# Mutational analysis of a minibinder against ADP-ribose pyrophosphatase

A loop histidine, flanked by aromatic and acidic residues, marked the binding site on the target, ADP-ribose pyrophosphatase from Bacillales. Every binding outcome here came from a predicted interface, so neither structures nor outcomes were measured.

Target sequence: MANYVKELRSFVGSRPIILVGSTIAVFNDHKEILLQYRSDTRDWGLPGGAMELGESLEETAKRELFEETGLTATSIELIDVLSGEELYFKYPHGDEVYNVIALYIANEVSGKLVMNDGESLDLKYFSLEDLPSQLEGRAKIIIDKHFI

The 94-residue starting minibinder, which served as the first lead: SEREEELRALFRKIRRHLIRGDFRDPAAVERLWAAAREIVVGFPIEDFTDPEDFYAWEEAKELIIEVKRRGGGSEADRRAIARLIELAEILIRR

This is the structural model for those sequences.
Amino acid sequence: MANYVKELRSFVGSRPIILVGSTIAVFNDHKEILLQYRSDTRDWGLPGGAMELGESLEETAKRELFEETGLTATSIELIDVLSGEELYFKYPHGDEVYNVIALYIANEVSGKLVMNDGESLDLKYFSLEDLPSQLEGRAKIIIDKHFI
Amino acid sequence: SEREEELRALFRKIRRHLIRGDFRDPAAVERLWAAAREIVVGFPIEDFTDPEDFYAWEEAKELIIEVKRRGGGSEADRRAIARLIELAEILIRR
Repeated sequence: MANYVKELRSFVGSRPIILVGSTIAVFNDHKEILLQYRSDTRDWGLPGGAMELGESLEETAKRELFEETGLTATSIELIDVLSGEELYFKYPHGDEVYNVIALYIANEVSGKLVMNDGESLDLKYFSLEDLPSQLEGRAKIIIDKHFI
Repeated sequence: SEREEELRALFRKIRRHLIRGDFRDPAAVERLWAAAREIVVGFPIEDFTDPEDFYAWEEAKELIIEVKRRGGGSEADRRAIARLIELAEILIRR
């Protein structure tokens, strides 16, 4: 993934580009949503990430969920595609991106929640009525639209 | 900047581990991880004002995590370690 974006930037510079990815909502039996705390952005968000060359968006959702949380989603459902101005981001180094995000909900999940020891990420289920204060903007949009 | 110099110092440190380590030995992987952990978790995106530094750091993070996850002994790990040496050279010279 990093190699693809770096290569693309060598041709287009800092101009806005479109990047596509998947995000996946996972609920436990108490209807709490799984969030992760990321060291690079210092906020809580849903598991997910950018698609790799040759991947489907379903494959991206399942891969990112497993890589970030240890959980395997055996059944998922597409519930939205997010796009537009609210998905704009400008990096401090000047690069600009508009994300397109396929939002999935996990219907069946197996495995044990495993925090990646090496990434200083925190993984927690949160009540929808008691979400963390440092909630990533896209996660807030998703939760407000679909789950509250 | 001070943060950029901190990053270069970290890459100098891991470069020594990458060149000197025998990664068939799990202890070498653990020493690499101990030296590299700050690279992985210590730099928010705000610390990067040069996109080449950002993308080199981002690639290095992924490779470090993969080597730790896989254990260091595979052919993929040998390629990852060679690439990490290249990335360290790029970042050290900046």

## 1. Positions 50, 51 and 55

With aspartate 50 changed to asparagine, proline 51 to alanine and tyrosine 55 to aspartate, binding was expected to weaken. The binder's Tyr55, in helix 3, had rested against target Lys6, Arg9 and His93 and hydrogen-bonded to Asp95. The candidate could not be placed reliably, perhaps because aspartate removed the ring and brought a negative charge near target Asp95.

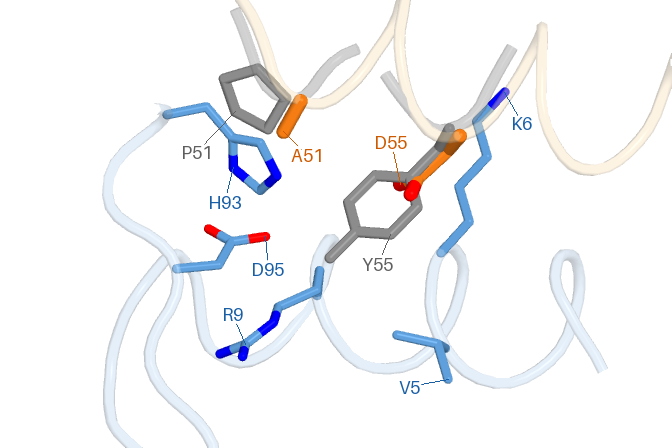
Tyrosine 55 to aspartate and proline 51 to alanine are overlaid on the lead's pose, with old side chains gray, new ones orange, and target Val5, Lys6, Arg9, His93 and Asp95 blue. Only one of the repeated predictions is pictured each time, with dashes for its possible hydrogen bonds; a bond that most other predictions lack is treated as absent in the text.

## 2. Positions 48 and 54

Predicted affinity sank below the current lead's on mutating phenylalanine 48 to asparagine and phenylalanine 54 to glutamine. Binder Phe54 had lain against target Tyr91 and His93, while binder Phe48 grazed Pro92 and His93. No dependable binding mode emerged, suggesting that polar amides were poor substitutes beside these rings.

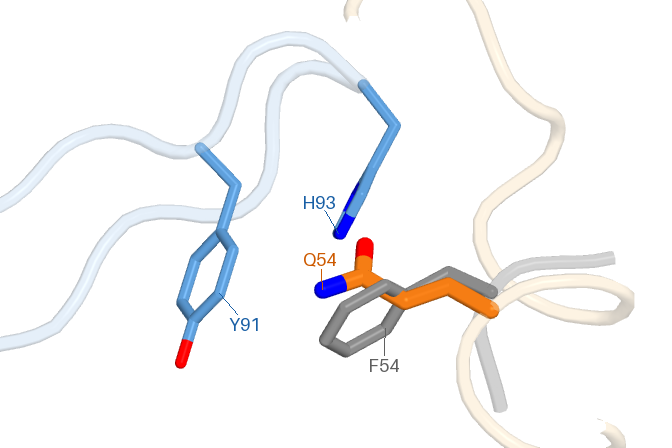
Phenylalanine 54 to glutamine is overlaid on the lead's pose beside target Tyr91 and His93.

## 3. Positions 33 and 45

The binder bearing tryptophan 33 to serine and isoleucine 45 to arginine underperformed the current lead in the prediction. Its Trp33, in helix 2, had covered target Gly118. Its loop residue Ile45 had formed a backbone-to-backbone hydrogen bond with target Asp40 and nestled against Phe89 and Pro92. The candidate's position was uncertain; either losing the indole or placing a charge in that nonpolar patch could have been responsible.

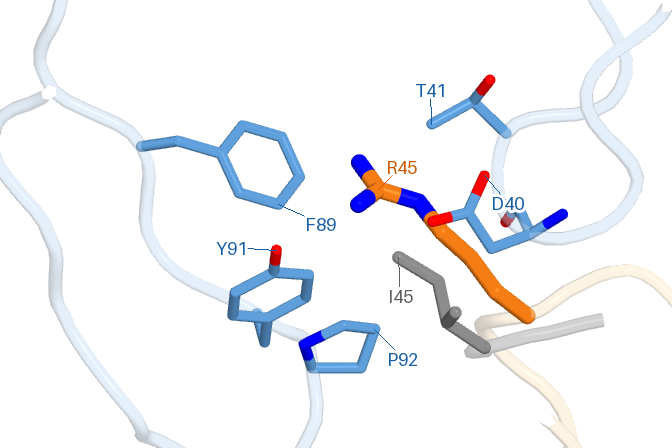
Isoleucine 45 to arginine is shown with target Asp40, Phe89, Tyr91 and Pro92.

## 4. Positions 48, 58 and 69

Changing phenylalanine 48 to isoleucine, glutamate 58 to arginine and arginine 69 to methionine was expected to loosen binding. The original residues had only brushed the target: Phe48 at Pro92 and His93, Glu58 at Ala2, and Arg69 at Glu67 and Asn116. Such light contacts did not explain why no reliable complex emerged.

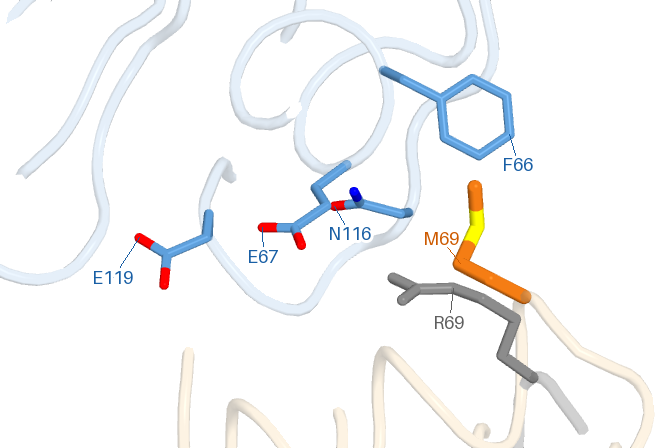
Arginine 69 to methionine is shown with target Phe66, Glu67, Asn116 and Glu119.

## 5. Position 41

The valine 41 to arginine candidate's computed affinity fell below the current lead's. This helix 2 valine had lightly touched target Ser39, Arg42 and Gly118. With arginine, the binder had no convincing placement, possibly because the long, positive side chain was crowded or repelled by target Arg42.

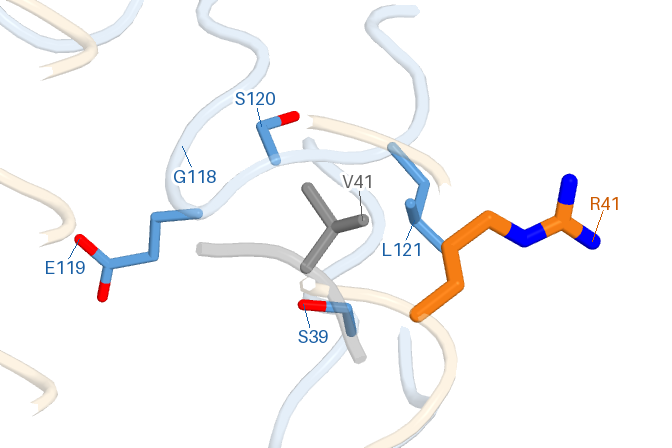
Valine 41 to arginine is shown with target Ser39, Gly118, Glu119, Ser120 and Leu121.

## 6. Position 51

The binder bearing proline 51 to alanine alone outperformed the current lead in the model and replaced it. Alanine kept the contact with target His93, and binder Ile45 gained one with target Tyr91. Removing proline's backbone constraint may have let helix 3 and the preceding loop settle. The result suggested that candidate 1 had suffered from its other mutations.

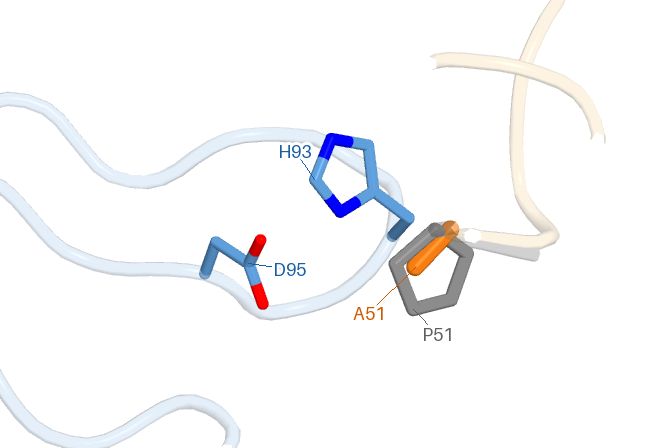
Proline 51 to alanine is shown with target His93 and Asp95.

## 7. Positions 17 and 44

When histidine 17 was changed to tyrosine and proline 44 to threonine, binding was predicted to strengthen, and both mutations were kept. Position 17, in helix 1, made no lasting target contact. In the loop, Thr44 retained proline's contact with target Arg42 and added Asp40.

Elsewhere, binder Arg37 hydrogen-bonded to the backbone of target Asp117, and binder Trp57 reached Asp40. Binder Val40 lost target Gly118, and binder Tyr55 lost Val5 and Arg9. A shift in the loop was a plausible cause, but neither mutation was tested alone.

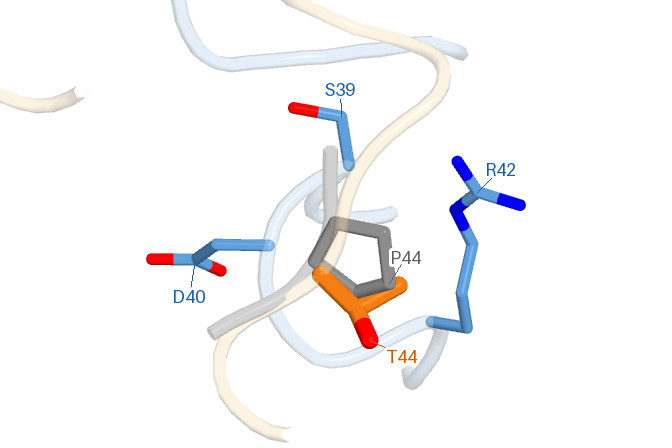
Proline 44 to threonine is shown with target Ser39, Asp40 and Arg42.

## 8. Positions 43 and 48

Modelled affinity sank far below the current lead's on mutating phenylalanine 43 to glycine and phenylalanine 48 to leucine. Binder Phe43 had skimmed target Ser39, Asp40 and Arg42, and binder Phe48 had shared a backbone hydrogen bond with target His93. The complex became uncertain, perhaps because the rings had braced the binder's loop.

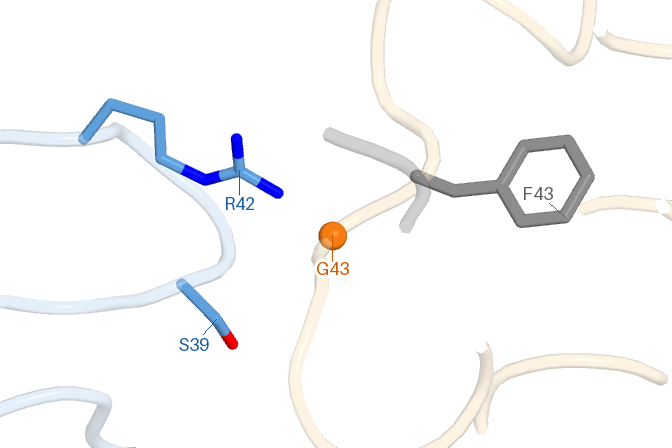
Phenylalanine 43 to glycine is overlaid on the lead's pose beside target Ser39 and Arg42.

## 9. Positions 44 and 45

The binder bearing threonine 44 to glycine and isoleucine 45 to lysine was predicted to underperform the current lead by a wide margin. Its Gly44 lost target Arg42 and only grazed Asp40. Its Lys45 kept target Tyr91 but gave up Phe89, Pro92 and Asp40, including the backbone hydrogen bond. The salt bridge from binder Arg69 to target Glu67 also disappeared. Added flexibility, a charge in the nonpolar patch, or both probably unseated the loop.

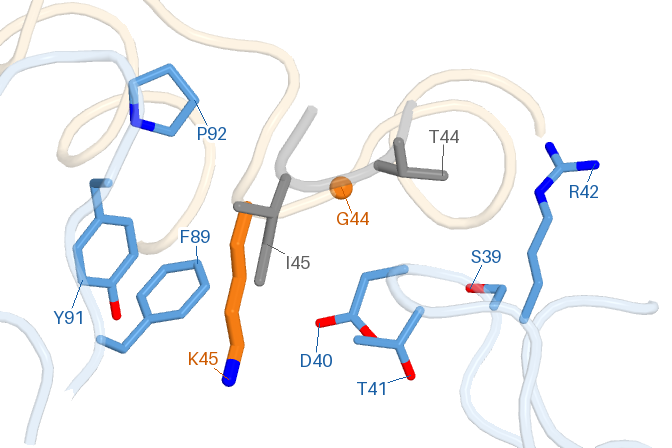
Isoleucine 45 to lysine and threonine 44 to glycine are shown with target Asp40, Arg42, Phe89, Tyr91 and Pro92.

## 10. Positions 43, 55 and 68

Mutating phenylalanine 43 to tryptophan, tyrosine 55 to leucine and lysine 68 to glutamine was expected to weaken binding sharply. Binder Tyr55 had met target Lys6 and hydrogen-bonded to Asp95, while binder Lys68 had formed a salt bridge with target Asp117. Leucine lacked the hydroxyl, glutamine lacked the charge, and tryptophan added bulk near target Ser39, Asp40 and Arg42. Any of these might explain why the binder could not be positioned with confidence.

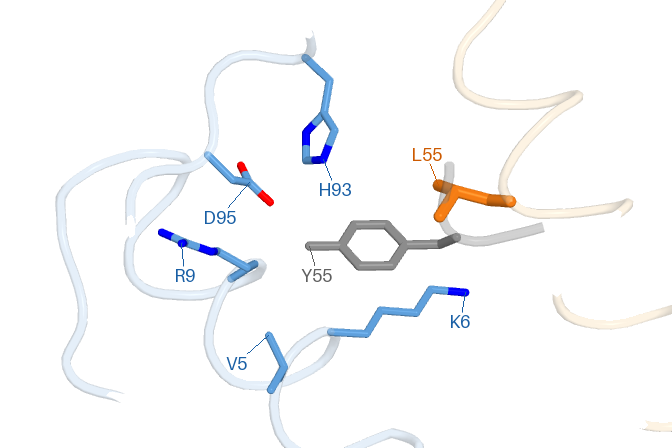
Tyrosine 55 to leucine is overlaid on the lead's pose beside target Lys6, His93 and Asp95.

## 11. Positions 18, 50 and 88

With leucine 18 changed to alanine, aspartate 50 to leucine and alanine 88 to leucine, predicted affinity rose, giving a new lead. Positions 18 and 88, in helices 1 and 4, had no persistent target contact, and loop position 50 still only brushed target His93.

Binder Trp33 gained a hydrogen bond to the backbone of target Asn116, and binder Val40 and Tyr55 regained Gly118 and Val5, respectively. Salt bridges from binder Lys61 to target Asp40 and binder Arg69 to target Glu67 were lost. The benefit appeared indirect and could not be assigned to one mutation.

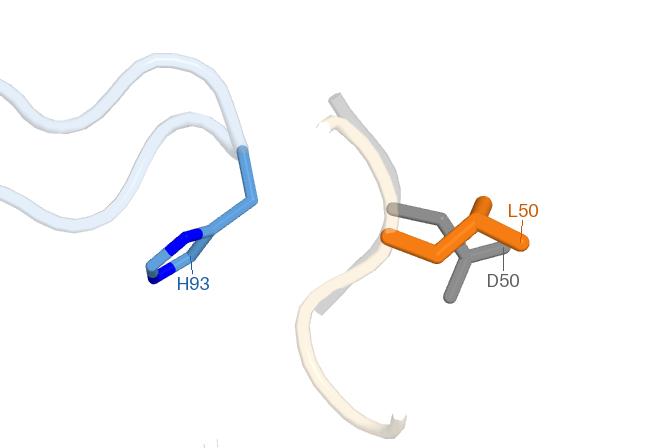
Aspartate 50 to leucine is shown with target His93.

## 12. Positions 44, 45 and 48

The binder bearing threonine 44 to glycine, isoleucine 45 to methionine and phenylalanine 48 to tyrosine greatly underperformed the current lead in the model. Its Met45 preserved isoleucine's contacts and added target Phe89, and its Tyr48 still grazed Pro92 and His93. Its Gly44, however, only skimmed target Ser39, Asp40 and Arg42. Together with candidate 9, this cast suspicion on glycine, although that mutation was never isolated.

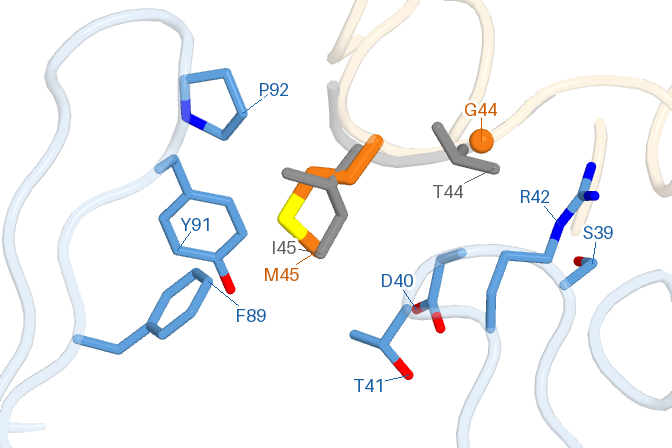
Isoleucine 45 to methionine and threonine 44 to glycine are shown with target Asp40, Arg42, Phe89, Tyr91 and Pro92.

## 13. Positions 14, 19 and 23

Changing isoleucine 14 to valine, isoleucine 19 to arginine and phenylalanine 23 to leucine was expected to tighten binding, and all three were carried forward. These positions, in helix 1 and the following loop, never engaged the target consistently. Nevertheless, binder Arg37 gained a salt bridge with target Asp117 and binder Ile64 settled against Asp117 and Gly118, while binder Trp33 lost its hydrogen bond to Asn116. The helices may have shifted subtly.

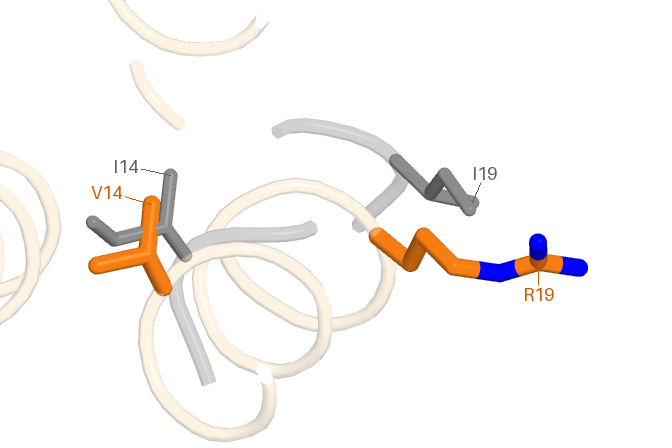
Isoleucine 14 to valine and isoleucine 19 to arginine are shown, with no target residue near enough to draw.

## 14. Positions 37, 44 and 54

Computed affinity dropped far below the current lead's on mutating arginine 37 to glutamine, threonine 44 to asparagine and phenylalanine 54 to asparagine. Binder Arg37 had paired with the charge of target Asp117 and hydrogen-bonded to the backbones of Asp117 and Ser120. Binder Thr44 had leaned on target Asp40 and Arg42, and binder Phe54 on Tyr91 and His93. No trustworthy arrangement remained, plausibly because neutral amides disturbed several parts of the interface at once.

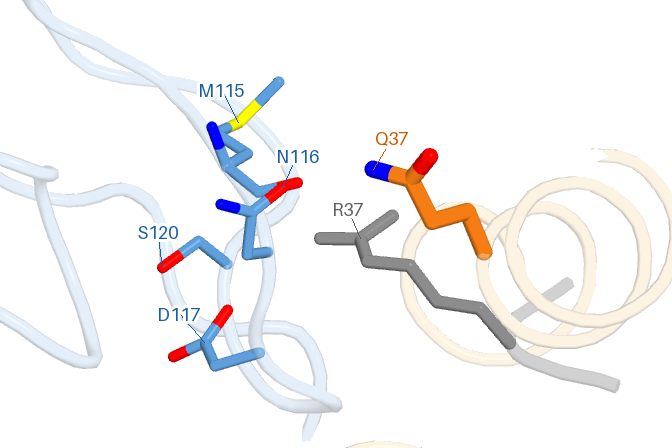
Arginine 37 to glutamine is overlaid on the lead's pose beside target Met115, Asn116, Asp117 and Ser120.

## 15. Positions 43 and 65

The binder bearing phenylalanine 43 to tyrosine and isoleucine 65 to valine outperformed the current lead in the prediction and succeeded it. Its Tyr43 still lightly touched target Ser39, Asp40 and Arg42, and its Val65, in helix 3, still rested against target Glu67 and Asp117. These unchanged contacts left the gain unexplained.

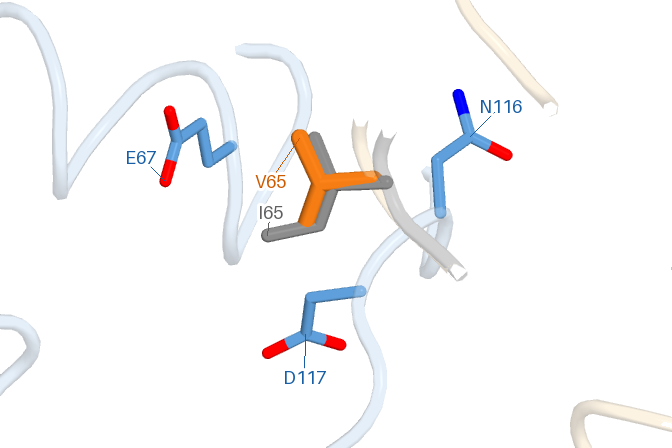
Isoleucine 65 to valine is shown with target Glu67, Asn116 and Asp117.

## Final design and target preferences

Candidate 15 was the best overall, with a confidently modelled interface and predicted binding far better than the starting design's. It combined the mutations of candidates 6, 7, 11, 13 and 15.

Final sequence: SEREEELRALFRKVRRYARRGDLRDPAAVERLWAAAREIVVGYTIEDFTLAEDFYAWEEAKELIVEVKRRGGGSEADRRAIARLIELLEILIRR

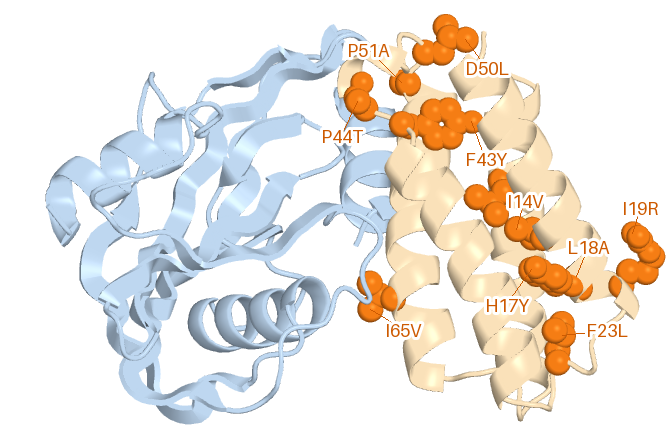
The final complex is shown with the target pale blue, the binder pale orange, and side chains that differ from the start as orange spheres.

The predictions favored a binder loop with threonine at 44 against target Arg42 and a branched, nonpolar isoleucine at 45, touching target Phe89 and backbone-bonded to Asp40. Around target His93, they favored a small alanine at 51, an aromatic ring at 54, and a tyrosine at 55 able to hydrogen-bond to Asp95. The target's acidic loop, from Met115 to Ser120, was matched by positive binder side chains at 37 and 61 and hydrophobic ones at 33, 40, 41, 64 and 65.

The predictions disfavored arginine at 41. Combined mutations also argued, less directly, against glycine at 43 or 44, positive charge at 45, and removing the rings at 48, 54 or 55. Predicted gains came from candidates that preserved the central contacts while replacing interface prolines, making conservative substitutions or altering residues away from the target.